Mutations in a minibinder against ribosomal RNA large subunit methyltransferase H

The target was bacterial ribosomal RNA large subunit methyltransferase H.

Target sequence: MFRIKLLWVGKTKETFLQEGILHYQKKLRSYLRLNCEEVHSSPHKKGGRNDSLREETQKILQRVDSAEQTIFLDEQGKGLSSKEFAAFLEQQMNSGISSMTFVIGGAYGFQQDLIPDSAKKIRLSEMTMNHQMIRIMFLEQLYRAFTIIRGESYHH

Starting binder sequence: SESRRRFFRELAEDVSRGAERAGISLEELARAAAAEVGDDPELAELLASAESEEDYLAFLGQLLGMAAFSPRFTKAMDSLERRFRELAASR

Here is the predicted structure of the unmutated complex.
């Protein structure tokens, strides 16, 4: 079964967001093996936000397996429609890879100079959203992508 | 709850700042979203009485909260995303 690791920075604080995450994890269970992992949010330090963001991004990069394809959810990334995202995923699975890693940054995104120029960056919404809401939006888009790949009706 | 309302109000402010960078007014965004919401009487009344940016932010915050937790409004979120792309592209 295809495997996805989803990394995000910081806790999901609101009960209604936690329930939303669980809801989509259940819906996705028949399509793939999904593992959601929290990267610890860095507190502000002597150098302020920039040092915290750099440390956060370094922690993310330590959790990324260089042998797996890693996709960063980033507002500077390539905008994909739901159909394009489905096509992208299907192409990856057809190429013979068995796993992928997706990364959602913290409140201030990523320290961009730490991200390799060769890294793939995408965005699945043109709206600016809170990083915790992006977790739910991504899971919803992932579920939609698999219904498209399988030729199924999307259930709202 | 107050925590949930605060969360979606802050999200609406973030969306508004993104729209402003794309040259889209908050009123334009709210009215585009309203075209996709259908018959929700509370949202319709909120928009009908809207006069200030604060009123449009309240409308957007409520819409985002409903869209996040209602399958019926998931289609509204798709339409809002599409309208946002259309408005941004026309600038």
């Amino acid at each position: 079964m295809f495997r996805i690791k989803l990394l995000w920075v910081g806790k999901t604080k609101e009960t209604f967001l936690q329930e939303g995450i669980l809801h989509y994890q259940k819906k996705l269970r028949s399509y793939l093996r999904l593992n959601c992992e929290e990267v610890h949010s860095s507190p502000h330090k002597k150098g302020g936000r920039n040092d915290s963001l750099r440390e956060e991004t370094q922690k993310i990069l330590q959790r990324v397996d260089s042998a797996e394809q890693t996709i960063f959810l980033d507002e500077q990334g390539k905008g994909l429609s739901s159909k394009e995202f489905a096509a992208f995923l299907e192409q990856q699975m057809n190429s013979g890879i068995s796993s992928m890693t997706f990364v959602i940054g913290g409140a201030y995104g990523f320290q961009q100079d730490l991200i390799p120029d060769s890294a793939k960056k995408i965005r699945l919404s043109e709206m600016t959203m809170n990083h915790q809401m992006i977790r739910i939006m991504f899971l919803e888009q992932l579920y939609r992508a698999f219904t498209i790949i399988r030729g199924e009706s999307y259930h709202h | 709850s107050e925590s949930r309302r605060r969360f979606f109000r802050e999200l609406a402010e973030d969306v508004s700042r993104g729209a402003e960078r794309a040259g889209i007014s908050l009123e334009e965004l709210a009215r585009a979203a309203a075209a996709e919401v259908g018959d929700d009487p509370e949202l319709a009344e909120l928009l009908a009485s809207a006069e200030s940016e604060e009123d449009y932010l309240a409308f957007l915050g409520q819409l985002l909260g409903m869209a996040a937790f209602s399958p019926r409004f998931t289609k509204a979120m798709d339409s809002l995303e599409r309208r946002f792309r259309e408005l941004a592209a026309s600038r």

All structures and effects on binding described here were predicted by computation, and none was measured.

1. The mutation P71Y put a tyrosine in helix 5 of the binder, where proline had rested against target H156. Predicted affinity was essentially unchanged, and the starting design remained the running best. The tyrosine also lay against H156, while binder T74 lost its contact with that histidine, so the larger ring seems to have brought no net gain.

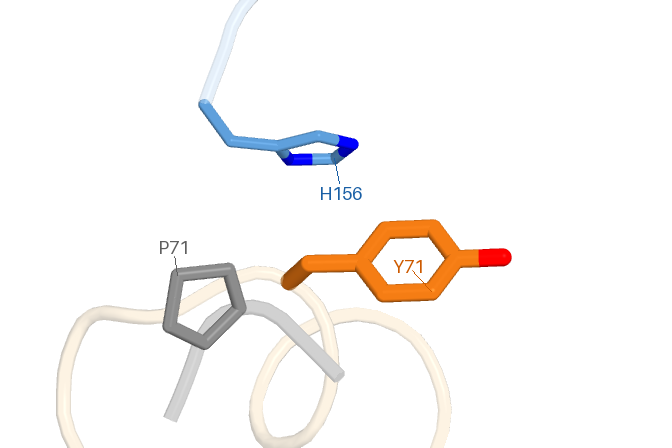
Binder mutation P71Y beside target H156, with the old side chain in gray, the new one in orange and the target residue in blue. Only one of the repeated predictions is pictured each time, with dashes for its possible hydrogen bonds; only those that persist from model to model count as bonds in the text.

2. In helix 1, R4V replaced a binder arginine that lay against target F16. This design ranked lower than the running best, and no reliable model of its complex emerged. Valine is short, branched near the backbone and less suited to a helix, so a loss of either reach or helical stability may have contributed.

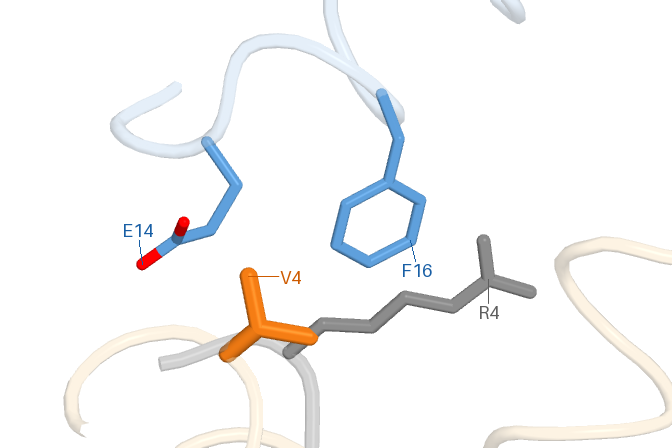
Binder mutation R4V, shown with target E14 and F16.

3. Binder E81, in helix 5, was shortened by the mutation E81D. The glutamate had touched target S125 and E126, hydrogen bonding to the former and to the backbone of the latter despite the like charge of E126. Predicted affinity decreased. The variant could not be placed on the target with confidence, but aspartate keeps the charge, which suggests that side-chain length mattered for those hydrogen bonds.

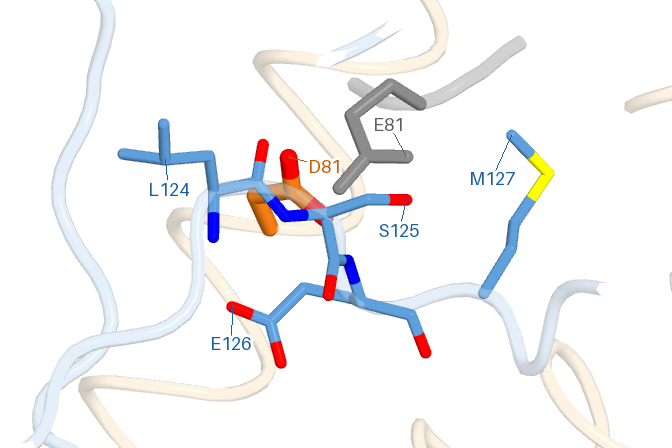
Binder mutation E81D, with the variant superimposed on the earlier design's pose beside target L124, S125, E126 and M127.

4. The mutation R4M exchanged the binder arginine next to target F16 for a long, flexible, uncharged side chain. Predicted affinity was lower than for the starting design, and the bound arrangement was uncertain. Methionine suits a helix and has more reach than valine, so the two results together hint that arginine's charged end was useful, although its contact with F16 did not establish how.

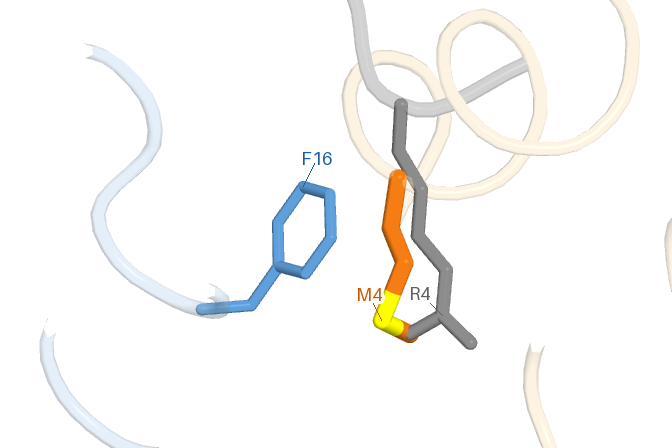
Binder mutation R4M, shown with target F16.

5. In a binder loop, A68P introduced proline in place of an alanine that had no consistent contact with the target. Predicted affinity increased greatly, and this design became the running best. The proline only grazed target F16, but new hydrogen bonds appeared elsewhere, from binder D14 to the backbone of target N130 and from binder R85 to the backbone of target L80. Because proline restricts backbone motion, it may have held the loop in a shape that seated the whole binder better.

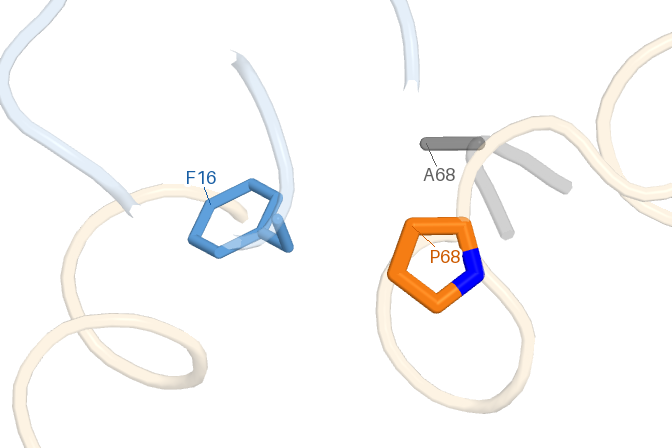
Binder mutation A68P near target F16, with the earlier binder superimposed on the new pose.

6. With A68P carried forward, G18S added a small polar side chain to helix 1, where glycine had only brushed target T128. The design ranked lower. Serine met target M127 and hydrogen bonded to the backbone of T128, and binder M77 reached target M137. However, the backbone hydrogen bond between binder V15 and target T128 disappeared, as did the contacts of binder E81 with target M127 and binder R85 with target E126. Even this small addition probably shifted a closely fitted surface.

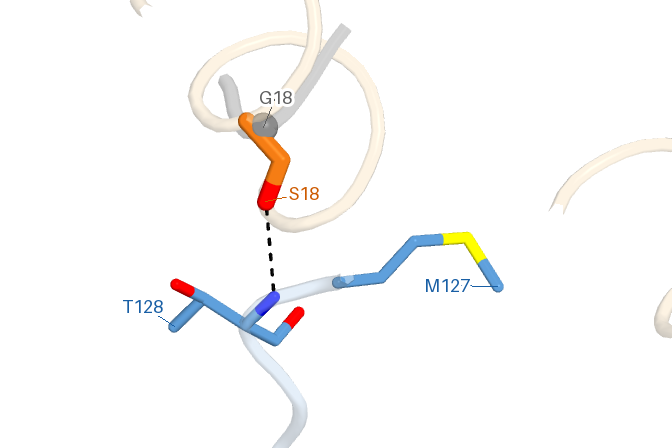
Binder mutation G18S, shown with target M127 and T128.

7. The mutation F73I replaced an aromatic ring in helix 5 that leaned on target M133. Predicted affinity decreased sharply. Isoleucine made no lasting contact with the target, binder F7 also left M133, and binder D14 lost its hydrogen bond to target N130. Binder F69 traded target F16 for H23. The ring at position 73 thus appeared to support a cluster of contacts that a shorter, branched side chain could not maintain.

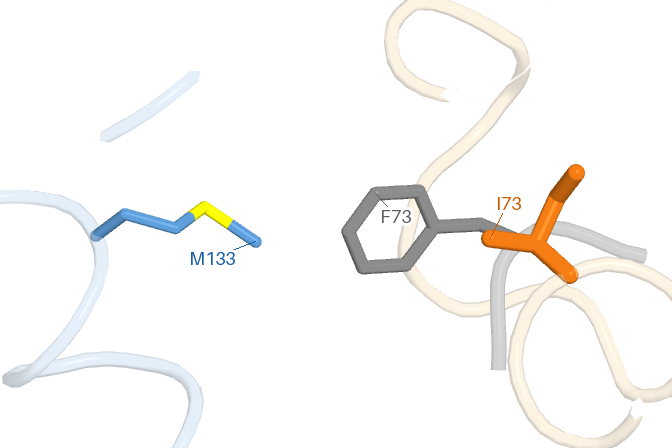
Binder mutation F73I, shown with target M133.

8. Binder F8, which lay against target F16 from helix 1, became methionine in F8M. The design ranked far below the running best. Methionine still touched F16, and binder D14 gained a contact with target M129, but binder F69 and E81 parted from target M133 and M127, respectively. Binder R85 also lost its hydrogen bond to target L80. A flexible chain may have positioned the binder less well than a flat, rigid ring.

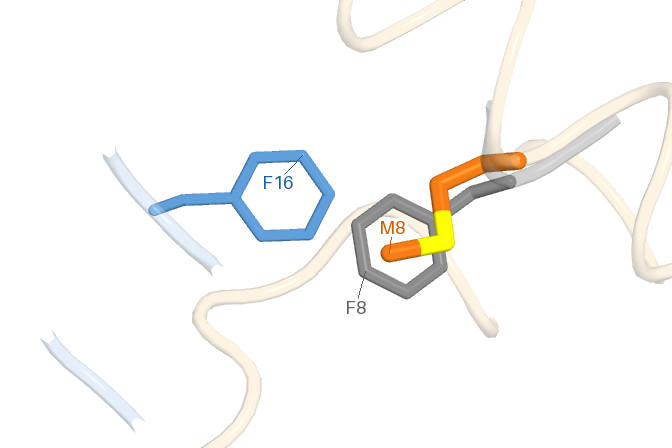
Binder mutation F8M, shown with target F16.

9. The mutation A34R placed arginine in helix 2, at a binder alanine with no persistent target contact. Predicted affinity was higher, and the design carrying both A68P and A34R became the running best. The arginine did not engage the target either, although binder R85 gained a hydrogen bond to the backbone of target L124. An indirect effect on the binder's fold or charge is possible, but the contacts did not reveal the cause.

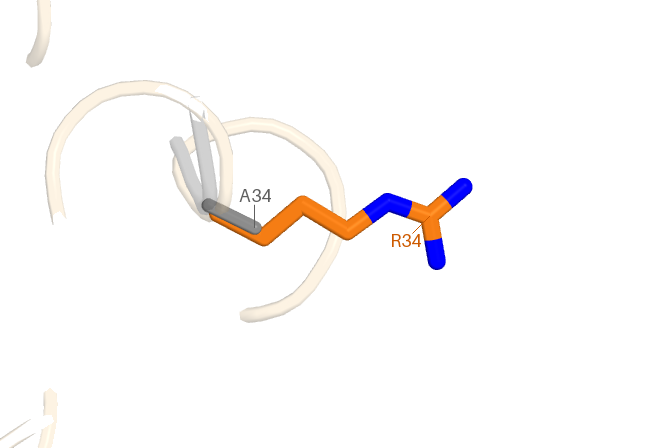
Binder mutation A34R, with no target residue near enough to be drawn.

10. On this background, E81R reversed a charge in helix 5. The binder glutamate had touched target S125 and M127 and formed hydrogen bonds with S125 and the backbone of target E126. Predicted affinity was much lower, and the complex had no dependable pose. Arginine might seem a natural partner for the acidic E126, but this result and E81D both suggest that the site favored a hydrogen bond acceptor at glutamate's length.

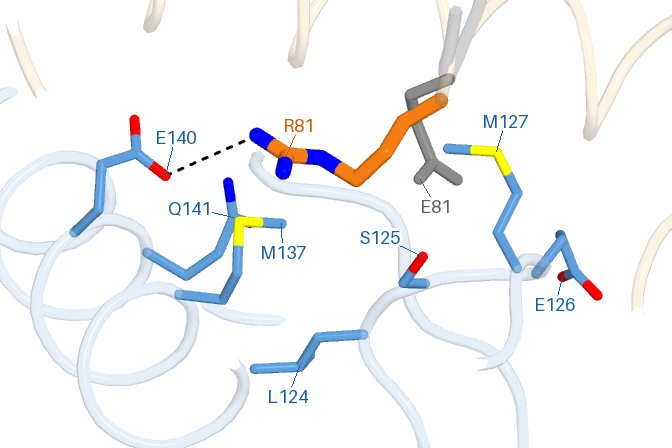
Binder mutation E81R, shown with target L124 through M127, M137, E140 and Q141.

11. In helix 1, F7L substituted leucine for a binder phenylalanine nestled among target F16, L17, N130 and M133. A large decrease in predicted affinity followed. The binder's placement was too uncertain for new contacts to be assigned. Leucine is also hydrophobic, so the ring's breadth and flatness were probably what allowed it to span this patch.

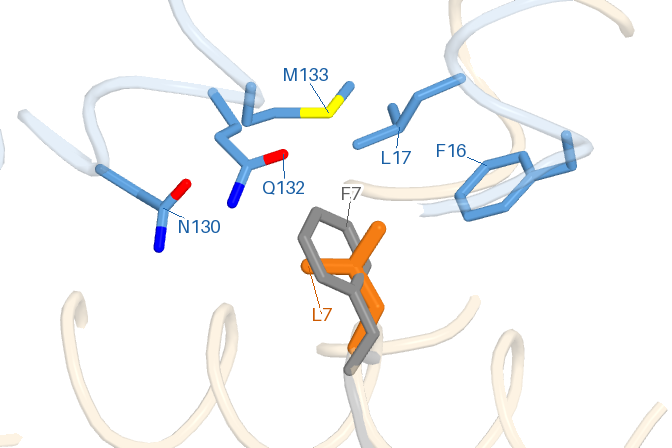
Binder mutation F7L, shown with target F16, L17, N130, Q132 and M133.

12. The mutation F8I put a branched aliphatic side chain where binder phenylalanine had met target F16. This design ranked much lower. Isoleucine did not stay in contact with the target, binder R85 lost its hydrogen bond to target L124, and binder E81 came against the like-charged target E126. Taken with F8M, the result suggests that hydrophobicity alone could not replace the aromatic ring.

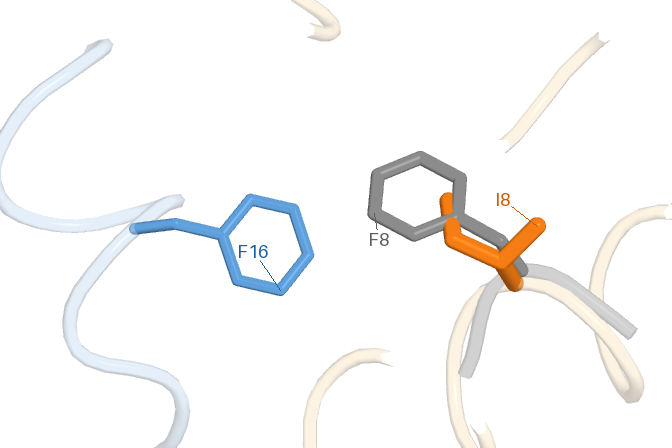
Binder mutation F8I, shown with target F16.

13. Binder D14, which touched target T128 and hydrogen bonded to the backbone of target N130, became proline in D14P. Predicted affinity decreased steeply. Proline lay against target T128 and M129 but made no such bond. Binder R4 and F8 left target F16, binder F7 exchanged target M133 for E14, and binder F69 picked up target E19 and H23. Lacking a backbone amide hydrogen, proline probably distorted helix 1 as well as removing a polar anchor.

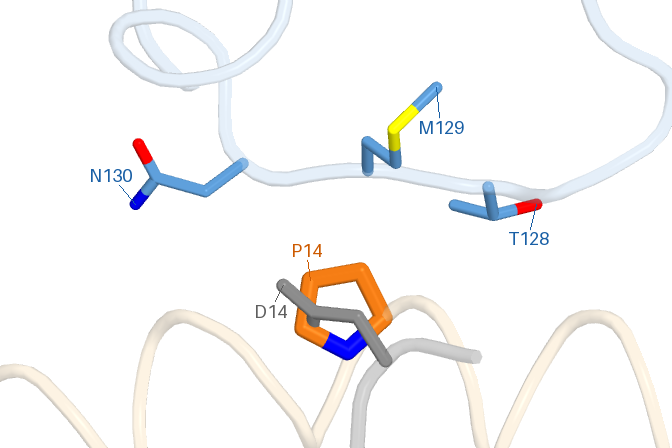
Binder mutation D14P, shown with target T128, M129 and N130.

14. The mutation F69L altered a binder loop residue whose ring contacted target F16, L17, G20, M133 and I136. Predicted affinity was lower than for the running best. Leucine retained only F16 and G20, while binder K75 lost touch with target H156 and binder E81 approached the negative charge of target E126. The smaller side chain apparently could not bridge the target helices that formed this hydrophobic site.

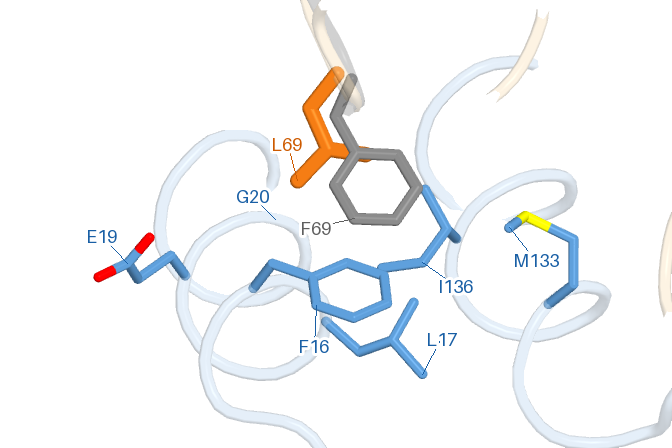
Binder mutation F69L, shown with target F16, L17, E19, G20, M133 and I136.

15. In helix 5, F84Y added a hydroxyl to a binder ring resting on target E126 and M127. The design ranked far lower. Tyrosine kept both contacts, but binder R85 lost its hydrogen bonds to the backbones of target L80 and L124, and binder E81 pressed against the acidic target E126. Accommodating the hydroxyl may have disturbed the neighboring polar contacts.

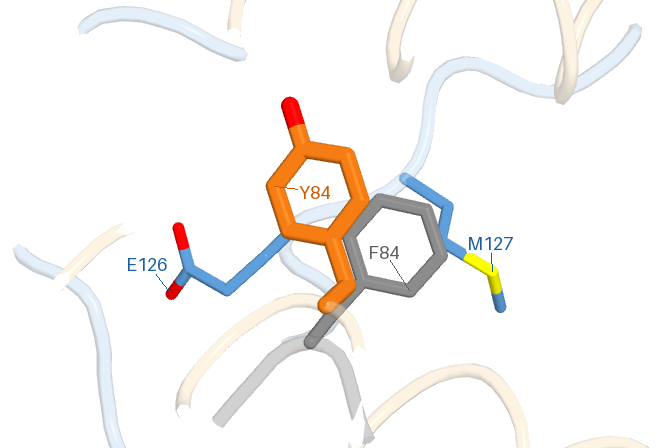
Binder mutation F84Y, shown with target E126 and M127.

16. The mutation F69Y added a hydroxyl to the binder loop ring seated among target F16, L17, G20, M133 and I136. Predicted affinity decreased greatly. Of those partners tyrosine kept only G20, and it now met target E19, H23 and Y24. Binder R85 also lost its hydrogen bonds to target L80 and L124. The hydrophobic site probably could not house the longer, polar-tipped ring, which, alongside F69L, points to a close fit for phenylalanine.

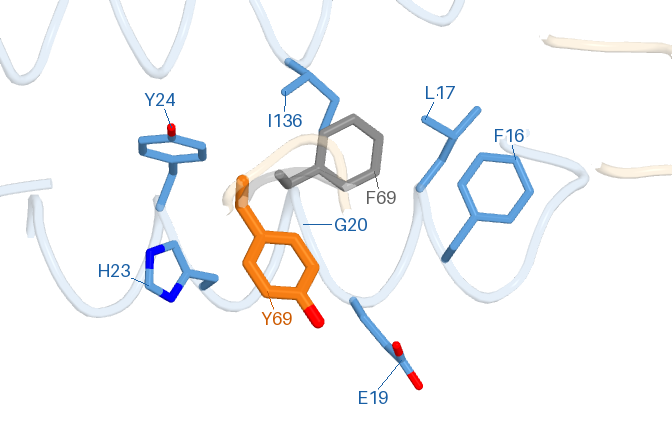
Binder mutation F69Y, shown with target F16, L17, E19, G20, H23, Y24 and I136.

The best design overall carried A68P and A34R. Its predicted affinity was far higher than that of the starting design, and its interface was modelled with confidence.

Final binder sequence: SESRRRFFRELAEDVSRGAERAGISLEELARAARAEVGDDPELAELLASAESEEDYLAFLGQLLGMAPFSPRFTKAMDSLERRFRELAASR

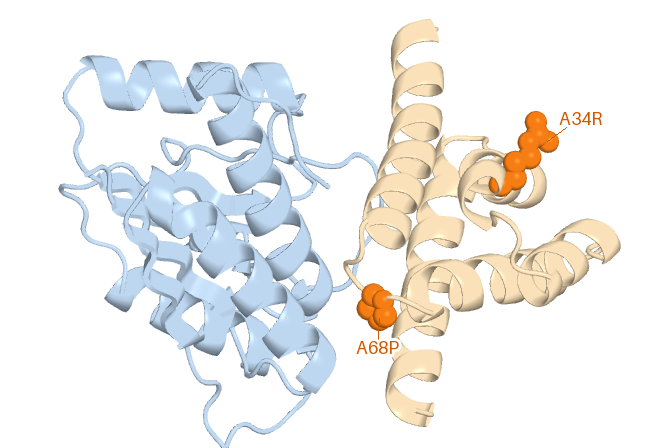
The whole final complex, with the target in pale blue, the binder in pale orange and the side chains introduced by A34R and A68P as orange spheres.

Against this target, the predictions favored a binder that covered the hydrophobic surface around target F16, L17, M133 and I136 with phenylalanines at positions 7, 8, 69 and 73, and set another, F84, against target E126 and M127. Every replacement tried at these positions ranked lower, whether aliphatic or tyrosine. Binder L11, V15, M77 and L80 added nonpolar contacts around target M127, M129 and M133, though their importance went untested.

Around this core, the predictions favored polar groups of a particular reach, several of them bonding to the target's backbone. These included binder D14 at target N130 and binder E81 at target S125 and E126. Binder R85 was never mutated, but its hydrogen bonds to target L80 and L124 appeared as predicted affinity increased and were lost in several lower-ranking designs. The salt bridge from binder D78 to target R144 was likewise untested. Arginine was preferred at binder position 4 and glycine at position 18, while position 71 accepted either proline or tyrosine.

The predicted gains came from proline in the loop beside binder F69 and arginine on helix 2, neither of which made much direct contact with the target. The predictions favored keeping both, while avoiding proline at position 14 in helix 1, added bulk at position 18, a shorter or positively charged side chain at position 81, and aliphatic or hydroxyl-bearing substitutes for the interface phenylalanines.